# Reading an Antibody Interface on Succinate Dehydrogenase Assembly Factor 2

The target is succinate dehydrogenase assembly factor 2 from Alloalcanivorax: MTPPESLDIAEQKRRFHWQCRRGASEVEVVLNAYLERFFEVDDEQRRARFARLLECEDVDLLEWFTRRSEPEDPELRAFVAELLDRVAQKG

The starting binder is an antibody Fv, a heavy-chain and a light-chain variable domain: VH: EVQLQQSGPELVKPGASVKMSCKASGYTFTDDSMHWNKQSHGKSLEWIGYIMTDLDLAGYNHKFKGKATLTVDKSSSTAYMDVRTLTSEDSAVYYCGREGPPGESYWGQGTTLTVSS VL: DVLMTQTPLSLPVSLGDQASISCRSSQTVLYKPGNNFLEWYLQKPGQSPKLLIYKASNRASGVPDRFSGSGSGTDFTLKISRVEAEDLGVYYCFQSLHKPWTFGGGTKLEIK

Predicted structure:
Amino acid sequence: MTPPESLDIAEQKRRFHWQCRRGASEVEVVLNAYLERFFEVDDEQRRARFARLLECEDVDLLEWFTRRSEPEDPELRAFVAELLDRVAQKG
Amino acid sequence: EVQLQQSGPELVKPGASVKMSCKASGYTFTDDSMHWNKQSHGKSLEWIGYIMTDLDLAGYNHKFKGKATLTVDKSSSTAYMDVRTLTSEDSAVYYCGREGPPGESYWGQGTTLTVSS
Amino acid sequence: DVLMTQTPLSLPVSLGDQASISCRSSQTVLYKPGNNFLEWYLQKPGQSPKLLIYKASNRASGVPDRFSGSGSGTDFTLKISRVEAEDLGVYYCFQSLHKPWTFGGGTKLEIK
Repeated sequence: MTPPESLDIAEQKRRFHWQCRRGASEVEVVLNAYLERFFEVDDEQRRARFARLLECEDVDLLEWFTRRSEPEDPELRAFVAELLDRVAQKG
Repeated sequence: EVQLQQSGPELVKPGASVKMSCKASGYTFTDDSMHWNKQSHGKSLEWIGYIMTDLDLAGYNHKFKGKATLTVDKSSSTAYMDVRTLTSEDSAVYYCGREGPPGESYWGQGTTLTVSS
Repeated sequence: DVLMTQTPLSLPVSLGDQASISCRSSQTVLYKPGNNFLEWYLQKPGQSPKLLIYKASNRASGVPDRFSGSGSGTDFTLKISRVEAEDLGVYYCFQSLHKPWTFGGGTKLEIK
């Protein structure tokens, strides 16, 4: 469930924290890293893309995060690629 | 050309630990996950786990949690597997494998581990 | 854990024969229509395994078209239309939907 846009960022973050709880521990680690490190400083468009990502199934998320496949949607594909680079602190 | 060069054979005593390596070349090491598999003599393969090389984040087969530890050194493009508290049941060939785009898979030549008293 | 059962365990053939290898999973490996998390590998004597088929029916890069995979859900088949000497070895199926990911027991393709 996507939090209403009228909530302040801190409350949105708390609600998204519940949505980051997943069956795959690696998926949770990546999602929580975004939420903790980037959610509050990113613009509204990036936060909306993260909300879309949270609605995806765990099998898809694991495939994308382990780089076994990519999202078909170009905007989500770009967001996931950026997310992984940012979480890795790009070498 | 993509290559995965694994460390040489190990002969070790029960109770010891061993750390084996898998050096990657011919592609960007951080673009793909690295998988590890075990093959006991005359038997099928067992999946041990993978490591997301960019994130230094591993996922394990529950049968190998606490037995195997997967790590990477990004600066040398090398993946490592540490196998601890060795018993004769750990004697096997261990393979690293790069999981690339769909339809692409590259495996190292294998590291033979022999645990003997 | 998902059990992958291969039959037969040994498949003796003459060169030029057709060969058929079966793999059955104890749970479905289908995720979304047409997306079976099922791979086939060939391990030739003295070599590491090499990918033949991914997603049940797609040939990996460089794999000849005499290899074909079929099936969905829990029952899968690898077929070789004309066996060549380079095809001899042990074939494994592998599922990557349910952790831990698991291999079948193998099918040895050998000259009779």

Residues are numbered sequentially along each chain, not by an antibody scheme. Every structure here, and every gain, loss or tie, is a computational estimate, not a measurement.

The site is mostly helical, with a charged loop at Arg67 and Arg68. Glu26, Glu63, Asp60 and Asp85 supply negative charge, while Val29, Val59, Leu84, Val87 and Ala88 offer greasy patches. In the starting model, heavy-chain CDR-H2 covers Glu26, Thr66 and the Val87/Ala88 patch, and heavy-chain Glu99 pairs with Arg68. Light-chain CDR-L1 sits over Val59 and Asp60. Each mutant below is compared with the working design, the best one so far.

## 1. Heavy-chain Ser33Pro + Tyr50Asn + Asp54Asn + Leu55Tyr

Ser33, in CDR-H1, hydrogen-bonds to the backbone of target Thr66. The other three sites are in CDR-H2: Tyr50 hydrogen-bonds to Glu26 and lies against Glu26 and Thr66, Asp54 forms a salt bridge with Arg67, and Leu55 covers Val87 and Ala88.

This mutant was evaluated for its effect on binding to the target, and the predicted call is unfavorable. Pro33 still touches Thr66 but loses the hydrogen bond. Asn50 keeps its bond to Glu26 without the surrounding contact, Asn54 holds nothing steadily, and Tyr55 shifts to Val30 and Val87. The whole pose moves too. One likely cost is at position 50, where small, polar Asn cannot replace the broad ring of Tyr. The working design is unchanged.

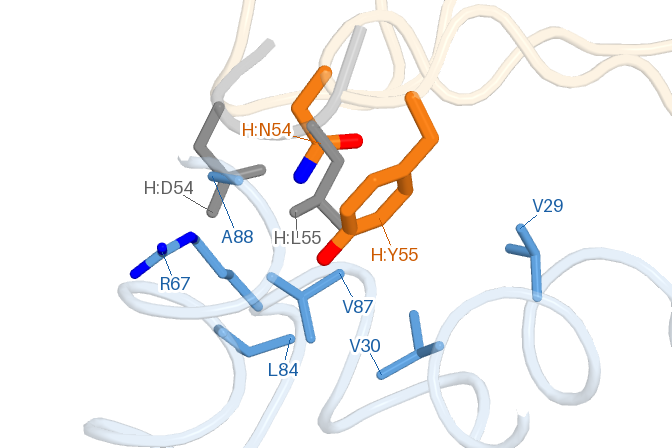
Close-up of heavy-chain Leu55Tyr and Asp54Asn, with target residues Val29, Val30, Arg67, Leu84, Val87 and Ala88. These views use one predicted model apiece and draw its polar contacts as dashes; the text follows the consensus of the predictions, so the two can differ.

## 2. Heavy-chain Ser33Gly + Asp54Glu, light-chain Tyr31Ser + Lys32Thr

Heavy-chain Ser33 and Asp54 again hold Thr66 and Arg67. In light-chain CDR-L1, Tyr31 lies over Glu57, Val59 and Asp60 and hydrogen-bonds to Asp60, while Lys32 forms a salt bridge with Asp60.

With these four substitutions introduced, the predicted affinity of the binder for the target falls sharply. The model cannot place the mutant reliably, so no new contacts can be read. Asp54Glu at least preserves charge. Lys32Thr does not, and losing the positive partner for Asp60 may be part of the problem. The starting sequence remains the working design.

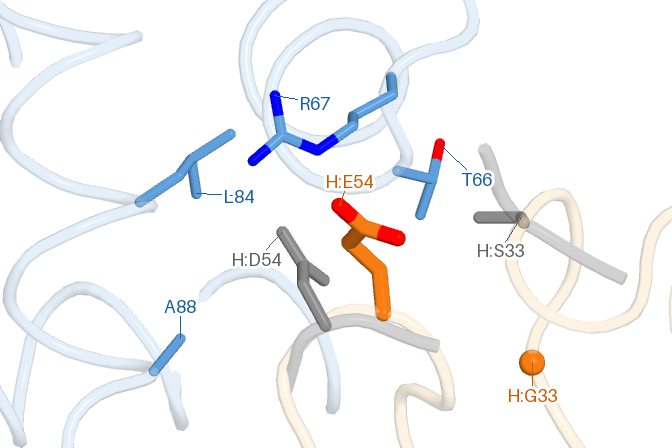
Close-up of heavy-chain Asp54Glu and Ser33Gly, with target residues Thr66, Arg67, Leu84 and Ala88.

## 3. Heavy-chain Ser33Thr + Asp54Pro, light-chain Tyr31Phe + Leu97Gln

Three of these positions are familiar: heavy-chain Ser33 at Thr66, heavy-chain Asp54 at Arg67, and light-chain Tyr31 at Asp60. The fourth, light-chain Leu97 in CDR-L3, rests on target Val59.

Scored as a set of four. Predicted verdict: a large loss. The binding pose is too uncertain to show what the new side chains do. Gln97 would set a polar group against greasy Val59, a plausible mismatch, but the four effects cannot be separated. The working design stays as it was.

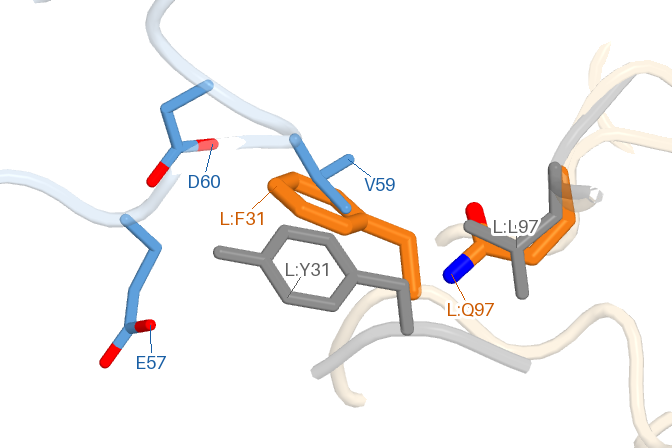
Close-up of light-chain Tyr31Phe and Leu97Gln, laid onto the earlier design's pose, with target residues Glu57, Val59 and Asp60.

## 4. Heavy-chain Pro102Ile, light-chain Tyr31Phe

Heavy-chain Pro102, in CDR-H3, has no steady target contact in the working design. Light-chain Tyr31 has several, including its hydrogen bond to Asp60.

The pair was evaluated for its effect on binding to the target, and the predicted call is strongly unfavorable. Again, no trustworthy placement emerges. Phe keeps the aromatic ring but has no hydroxyl for Asp60, which may contribute. Pro102Ile could matter as well, perhaps through the loop itself, since no direct contact is there to lose. Neither substitution is carried forward.

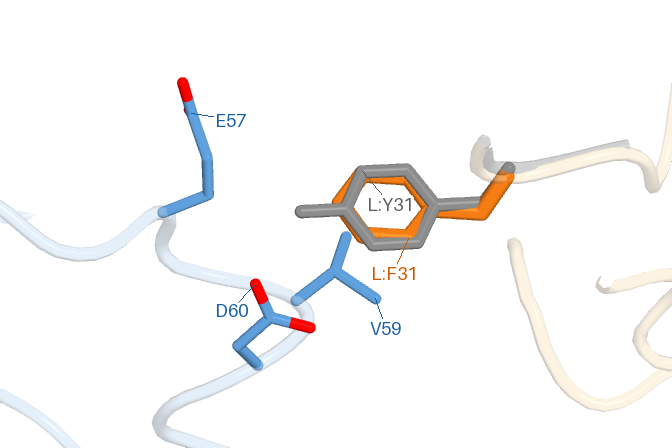
Close-up of light-chain Tyr31Phe, laid onto the earlier design's pose, with target residues Glu57, Val59 and Asp60.

## 5. Heavy-chain Leu55Val + Pro102Gln

Leu55 covers Val87 and Ala88 from CDR-H2. Pro102 still makes no steady contact.

With Leu55Val + Pro102Gln introduced, the predicted affinity of the binder for the target drops by a large margin. The mutant's interface is not resolved with confidence. Val is greasy but smaller than Leu, so it may fill the patch less well, though that alone hardly explains so large a drop. The working design holds.

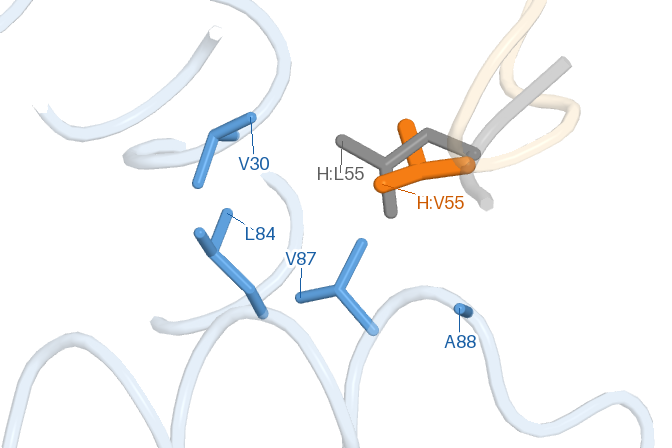
Close-up of heavy-chain Leu55Val, with target residues Val30, Leu84, Val87 and Ala88.

## 6. Light-chain Lys32Arg + Leu97Tyr

Lys32 forms the salt bridge with Asp60, and Leu97 sits on Val59.

Scored together. Predicted verdict: a large loss. Arg carries the same charge as Lys, and Tyr could in principle still cover Val59, so the lost contacts do not explain the result. With no dependable pose, the cause stays open. Both original residues are kept.

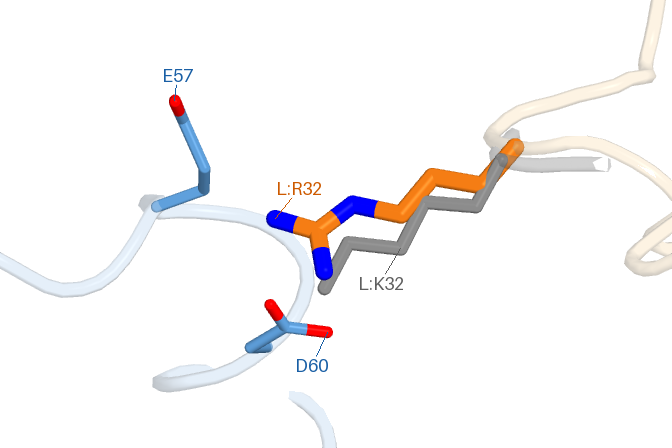
Close-up of light-chain Lys32Arg, laid onto the earlier design's pose, with target residues Glu57 and Asp60.

## 7. Heavy-chain Ser33Ala + Gly100Gln, light-chain Phe37Trp + Trp101Met

Heavy-chain Ser33 bonds to the Thr66 backbone, while Gly100 in CDR-H3 has no steady contact. Light-chain Phe37 lies on Val59 and Glu63, and light-chain Trp101 covers Arg68.

This mutant was evaluated for its effect on binding to the target, and the predicted call is heavily unfavorable. The modelled complex is too unsure to reveal replacement contacts. Ala33 has no hydroxyl to bond with Thr66, one probable weakness among four changes. The working design does not move.

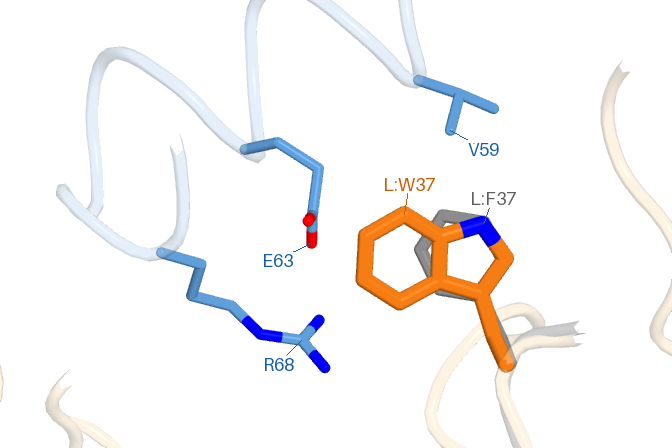
Close-up of light-chain Phe37Trp, laid onto the earlier design's pose, with target residues Val59, Glu63 and Arg68.

## 8. Heavy-chain Asp32Gln + Ser33Thr

Both sites are in CDR-H1. Asp32 only grazes target Arg67, while Ser33 makes its hydrogen bond to the Thr66 backbone.

With Asp32Gln + Ser33Thr introduced, the predicted affinity of the binder for the target rises. Gln32 still only grazes Arg67. Thr33 keeps the hydrogen bond and now also touches the Thr66 side of the site, probably because it adds a methyl group while retaining the hydroxyl. The share owed to each substitution is unknown. This mutant becomes the working design.

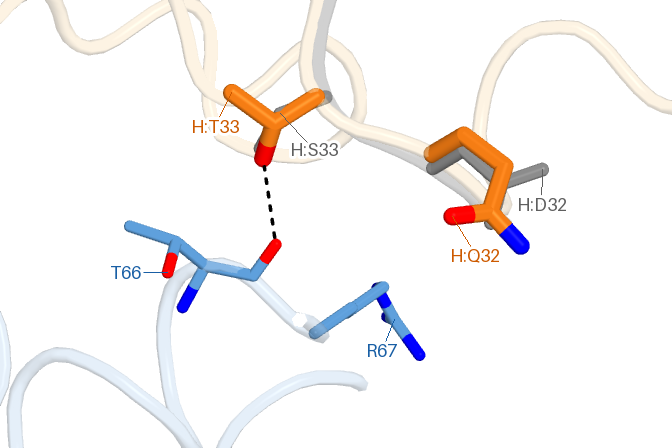
Close-up of heavy-chain Ser33Thr and Asp32Gln, with target residues Thr66 and Arg67.

## 9. Heavy-chain Asp54Lys, light-chain Ser96Leu

Heavy-chain Asp54 pairs with Arg67, and light-chain Ser96, in CDR-L3, hydrogen-bonds to Arg68.

Scored as a pair. Predicted verdict: gain. Lys54 gives up the Arg67 salt bridge and even sits near that like charge, but it forms a new salt bridge with Asp85 and lies along Leu84 and Ala88. Light-chain Leu96 now rests on Arg68, and heavy-chain Leu55 also reaches Leu84. The opposite charge of Asp85 likely helps Lys54 settle. Both substitutions are carried forward.

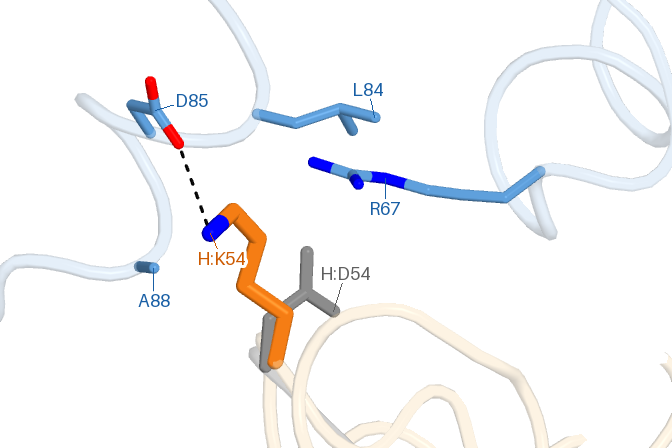
Close-up of heavy-chain Asp54Lys, with target residues Arg67, Leu84, Asp85 and Ala88.

## 10. Heavy-chain Tyr50Phe, light-chain Leu97His

Heavy-chain Tyr50 hydrogen-bonds to Glu26 and covers Glu26 and Thr66. Light-chain Leu97 rests on Val59.

The pair was evaluated for its effect on binding to the target, and the predicted call is very unfavorable. No firm pose supports a contact-by-contact reading. Phe50 keeps the ring but lacks the hydroxyl that could bond with Glu26, a likely handicap, though His97 may share the blame. The working design still carries Tyr50 and Leu97.

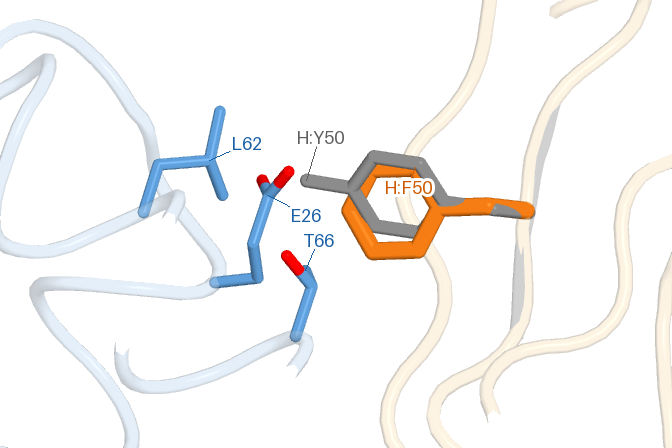
Close-up of heavy-chain Tyr50Phe, laid onto the earlier design's pose, with target residues Glu26, Leu62 and Thr66.

## 11. Heavy-chain Leu55Ile + Leu57Phe + Glu99Trp + Gly103Pro

In CDR-H2, Leu55 covers Leu84, Val87 and Ala88, and Leu57 covers Glu26 and Val29. In CDR-H3, Glu99 forms a salt bridge with Arg68, while Gly103 has no steady contact.

With these four substitutions introduced, the predicted affinity of the binder for the target rises. Ile55 keeps Val87 and Ala88, and Phe57 extends onto Ser25. Trp99 hydrogen-bonds to Thr66, lies against Thr66 and Arg68, and bonds to Arg68 through its own backbone. Pro103 still touches nothing steadily. Nearby, heavy-chain Pro102 reaches Arg68 and light-chain Glu39 forms a salt bridge with it, while light-chain Leu96 and Trp101 let go of it. The larger aromatic surfaces at 57 and 99 probably help, but the four effects are not separated. This mutant is the new working design.

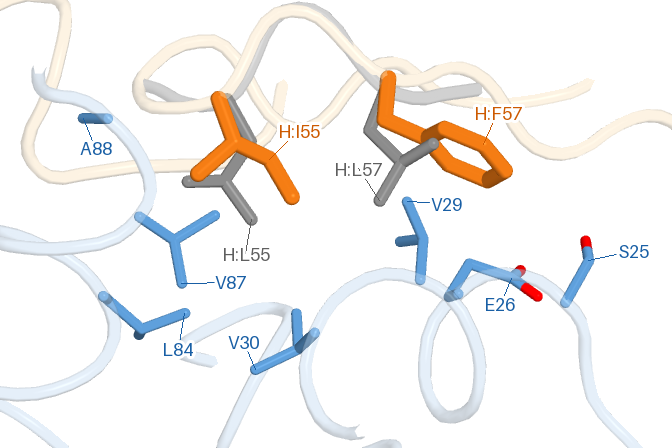
Close-up of heavy-chain Leu55Ile and Leu57Phe, with target residues Ser25, Glu26, Val29, Val30, Leu84, Val87 and Ala88.

## 12. Heavy-chain Thr33Gln, light-chain Tyr31Val

Heavy-chain Thr33 both touches Thr66 and bonds to its backbone. Light-chain Tyr31 spans Glu57, Val59 and Asp60.

Scored together. Predicted verdict: a large loss. Gln33 keeps the touch but not the hydrogen bond. Val31 retains only Val59, and light-chain Leu97 loses its own hold there. New salt bridges, heavy-chain Asp31 to Arg67 and light-chain Lys32 to Glu57, do not compensate in the prediction. Val has neither the ring nor the hydroxyl of Tyr, which fits the lost Asp60 contact. The working design is retained.

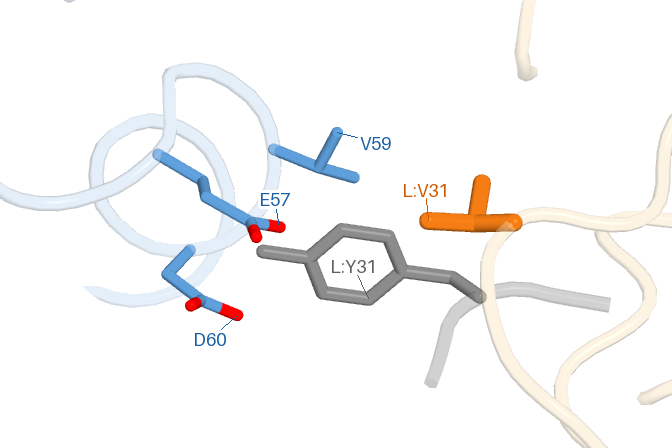
Close-up of light-chain Tyr31Val, with target residues Glu57, Val59 and Asp60.

## 13. Heavy-chain Asp31Leu + Trp99His + Gly100Met, light-chain Phe37Pro

Heavy-chain Trp99 is anchored at Thr66 and Arg68. Asp31 and Gly100 only skim the arginine loop, and light-chain Phe37 covers Val59 and Glu63.

This mutant was evaluated for its effect on binding to the target, and the predicted call is markedly unfavorable. Its pose cannot be trusted in detail. His99 is a smaller ring than Trp, and Pro37 is not aromatic at all, so reduced coverage is a reasonable suspicion. None of the four is adopted.

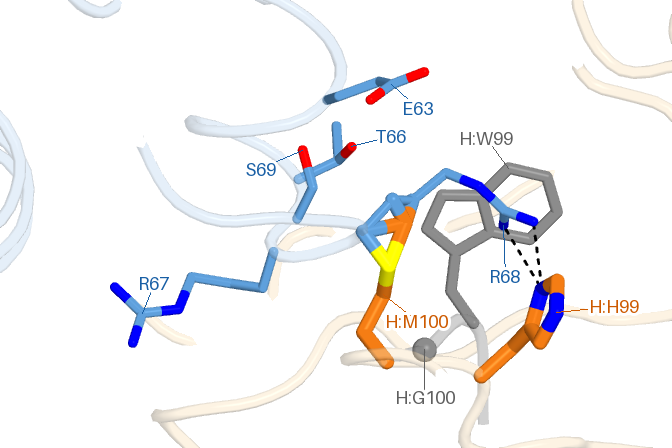
Close-up of heavy-chain Trp99His and Gly100Met, with target residues Glu63, Thr66, Arg67, Arg68 and Ser69.

## 14. Heavy-chain Trp99Tyr, light-chain Leu97Trp

Heavy-chain Trp99 holds Thr66 and Arg68, and light-chain Leu97 rests on Val59.

With Trp99Tyr + Leu97Trp introduced, the predicted affinity of the binder for the target falls steeply. Tyr99 keeps contact with Arg68 but loses Thr66 and both hydrogen bonds, while Trp97 stays on Val59. Elsewhere, heavy-chain Pro102 leaves Arg68 and light-chain Lys32 loses Asp60. Heavy-chain Pro101 meets Glu70, light-chain Lys55 pairs with Glu63, and light-chain Leu96 returns to Arg68. The smaller ring at 99 may account for part of the drop. The working design stands.

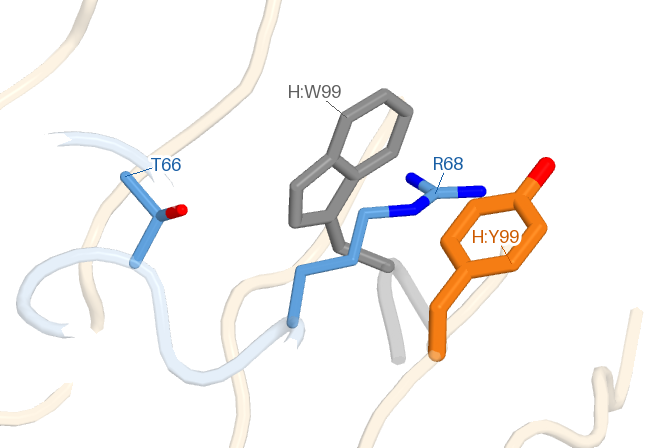
Close-up of heavy-chain Trp99Tyr, with target residues Thr66 and Arg68.

## 15. Heavy-chain Tyr50Glu + Ile55Trp, light-chain Tyr31Leu + Lys32Met

Heavy-chain Tyr50 works at Glu26 and Thr66, and Ile55 covers Val87 and Ala88. Light-chain Tyr31 and Lys32 both engage Asp60.

Scored as a set of four. Predicted verdict: a large loss. The model offers no settled interface. Glu50 would bring negative charge toward Glu26, a likely clash of charges, although any of the other three could also contribute. The working design is unchanged.

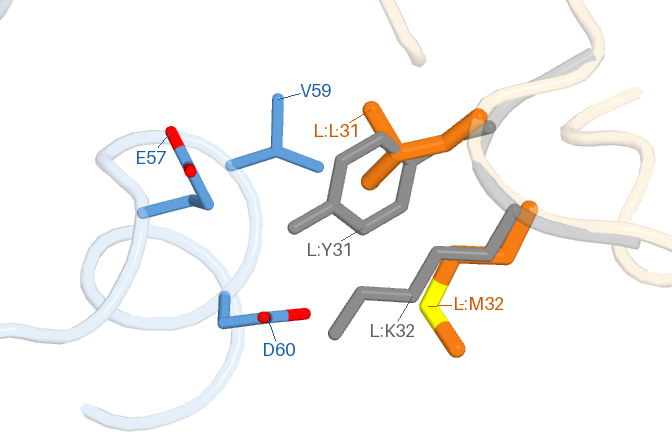
Close-up of light-chain Tyr31Leu and Lys32Met, laid onto the earlier design's pose, with target residues Glu57, Val59 and Asp60.

## The final design

The best design overall is the mutant from section 11, which also carries the substitutions kept in sections 8 and 9. It is predicted to bind far better than the starting antibody, with a confidently modelled interface: VH: EVQLQQSGPELVKPGASVKMSCKASGYTFTDQTMHWNKQSHGKSLEWIGYIMTKIDFAGYNHKFKGKATLTVDKSSSTAYMDVRTLTSEDSAVYYCGRWGPPPESYWGQGTTLTVSS VL: DVLMTQTPLSLPVSLGDQASISCRSSQTVLYKPGNNFLEWYLQKPGQSPKLLIYKASNRASGVPDRFSGSGSGTDFTLKISRVEAEDLGVYYCFQLLHKPWTFGGGTKLEIK

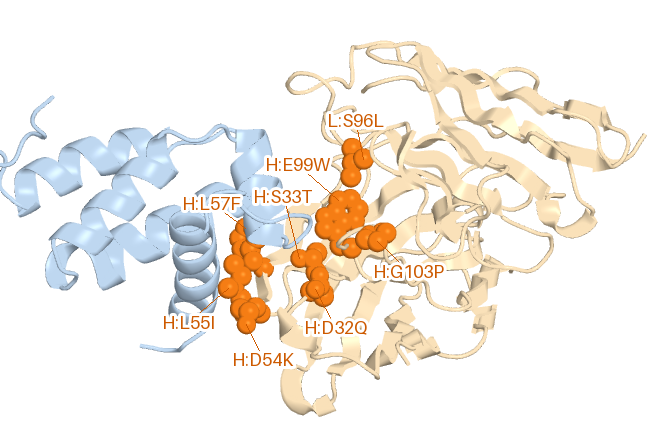
The whole final complex, with the target in pale blue, the binder in pale orange, and side chains that differ from the start as orange spheres.

## What this target wants from a binder

No substitution was tested alone, so these lessons are leanings, not proofs.

On the heavy chain, the predictions favor Thr at 33, where a hydroxyl and a little bulk suit Thr66. Pro, Gly, Ala and Gln all appear in losing mutants, though Thr does once as well, in different company. Position 50 favors Tyr, which pairs a ring with a hydroxyl at Glu26 and Thr66; Asn, Phe and Glu each come with losses. Position 54 favors Lys, which can reach Asp85, over Asp, Asn, Glu or Pro. Position 55 favors a mid-sized greasy side chain, Leu or Ile, over Val, Tyr or Trp. Phe at 57 and Trp at 99 belong to the strongest design, and neither His nor Tyr matches Trp at 99 in the mutants tried.

On the light chain, the original residues hold up best. Tyr31 and Lys32 serve Asp60, while Phe37 and Leu97 cover Val59. Every mutant that changes any of them is predicted to lose heavily, even when charge or aromaticity is preserved.

What to avoid, then, is added negative charge near Glu26, polar groups over Val59, and the assumption that a similar side chain is a safe swap. CDR-H3 positions 100 and 102 deserve caution too: changes there appear only in losing mutants, even though the starting model shows no steady contact at either.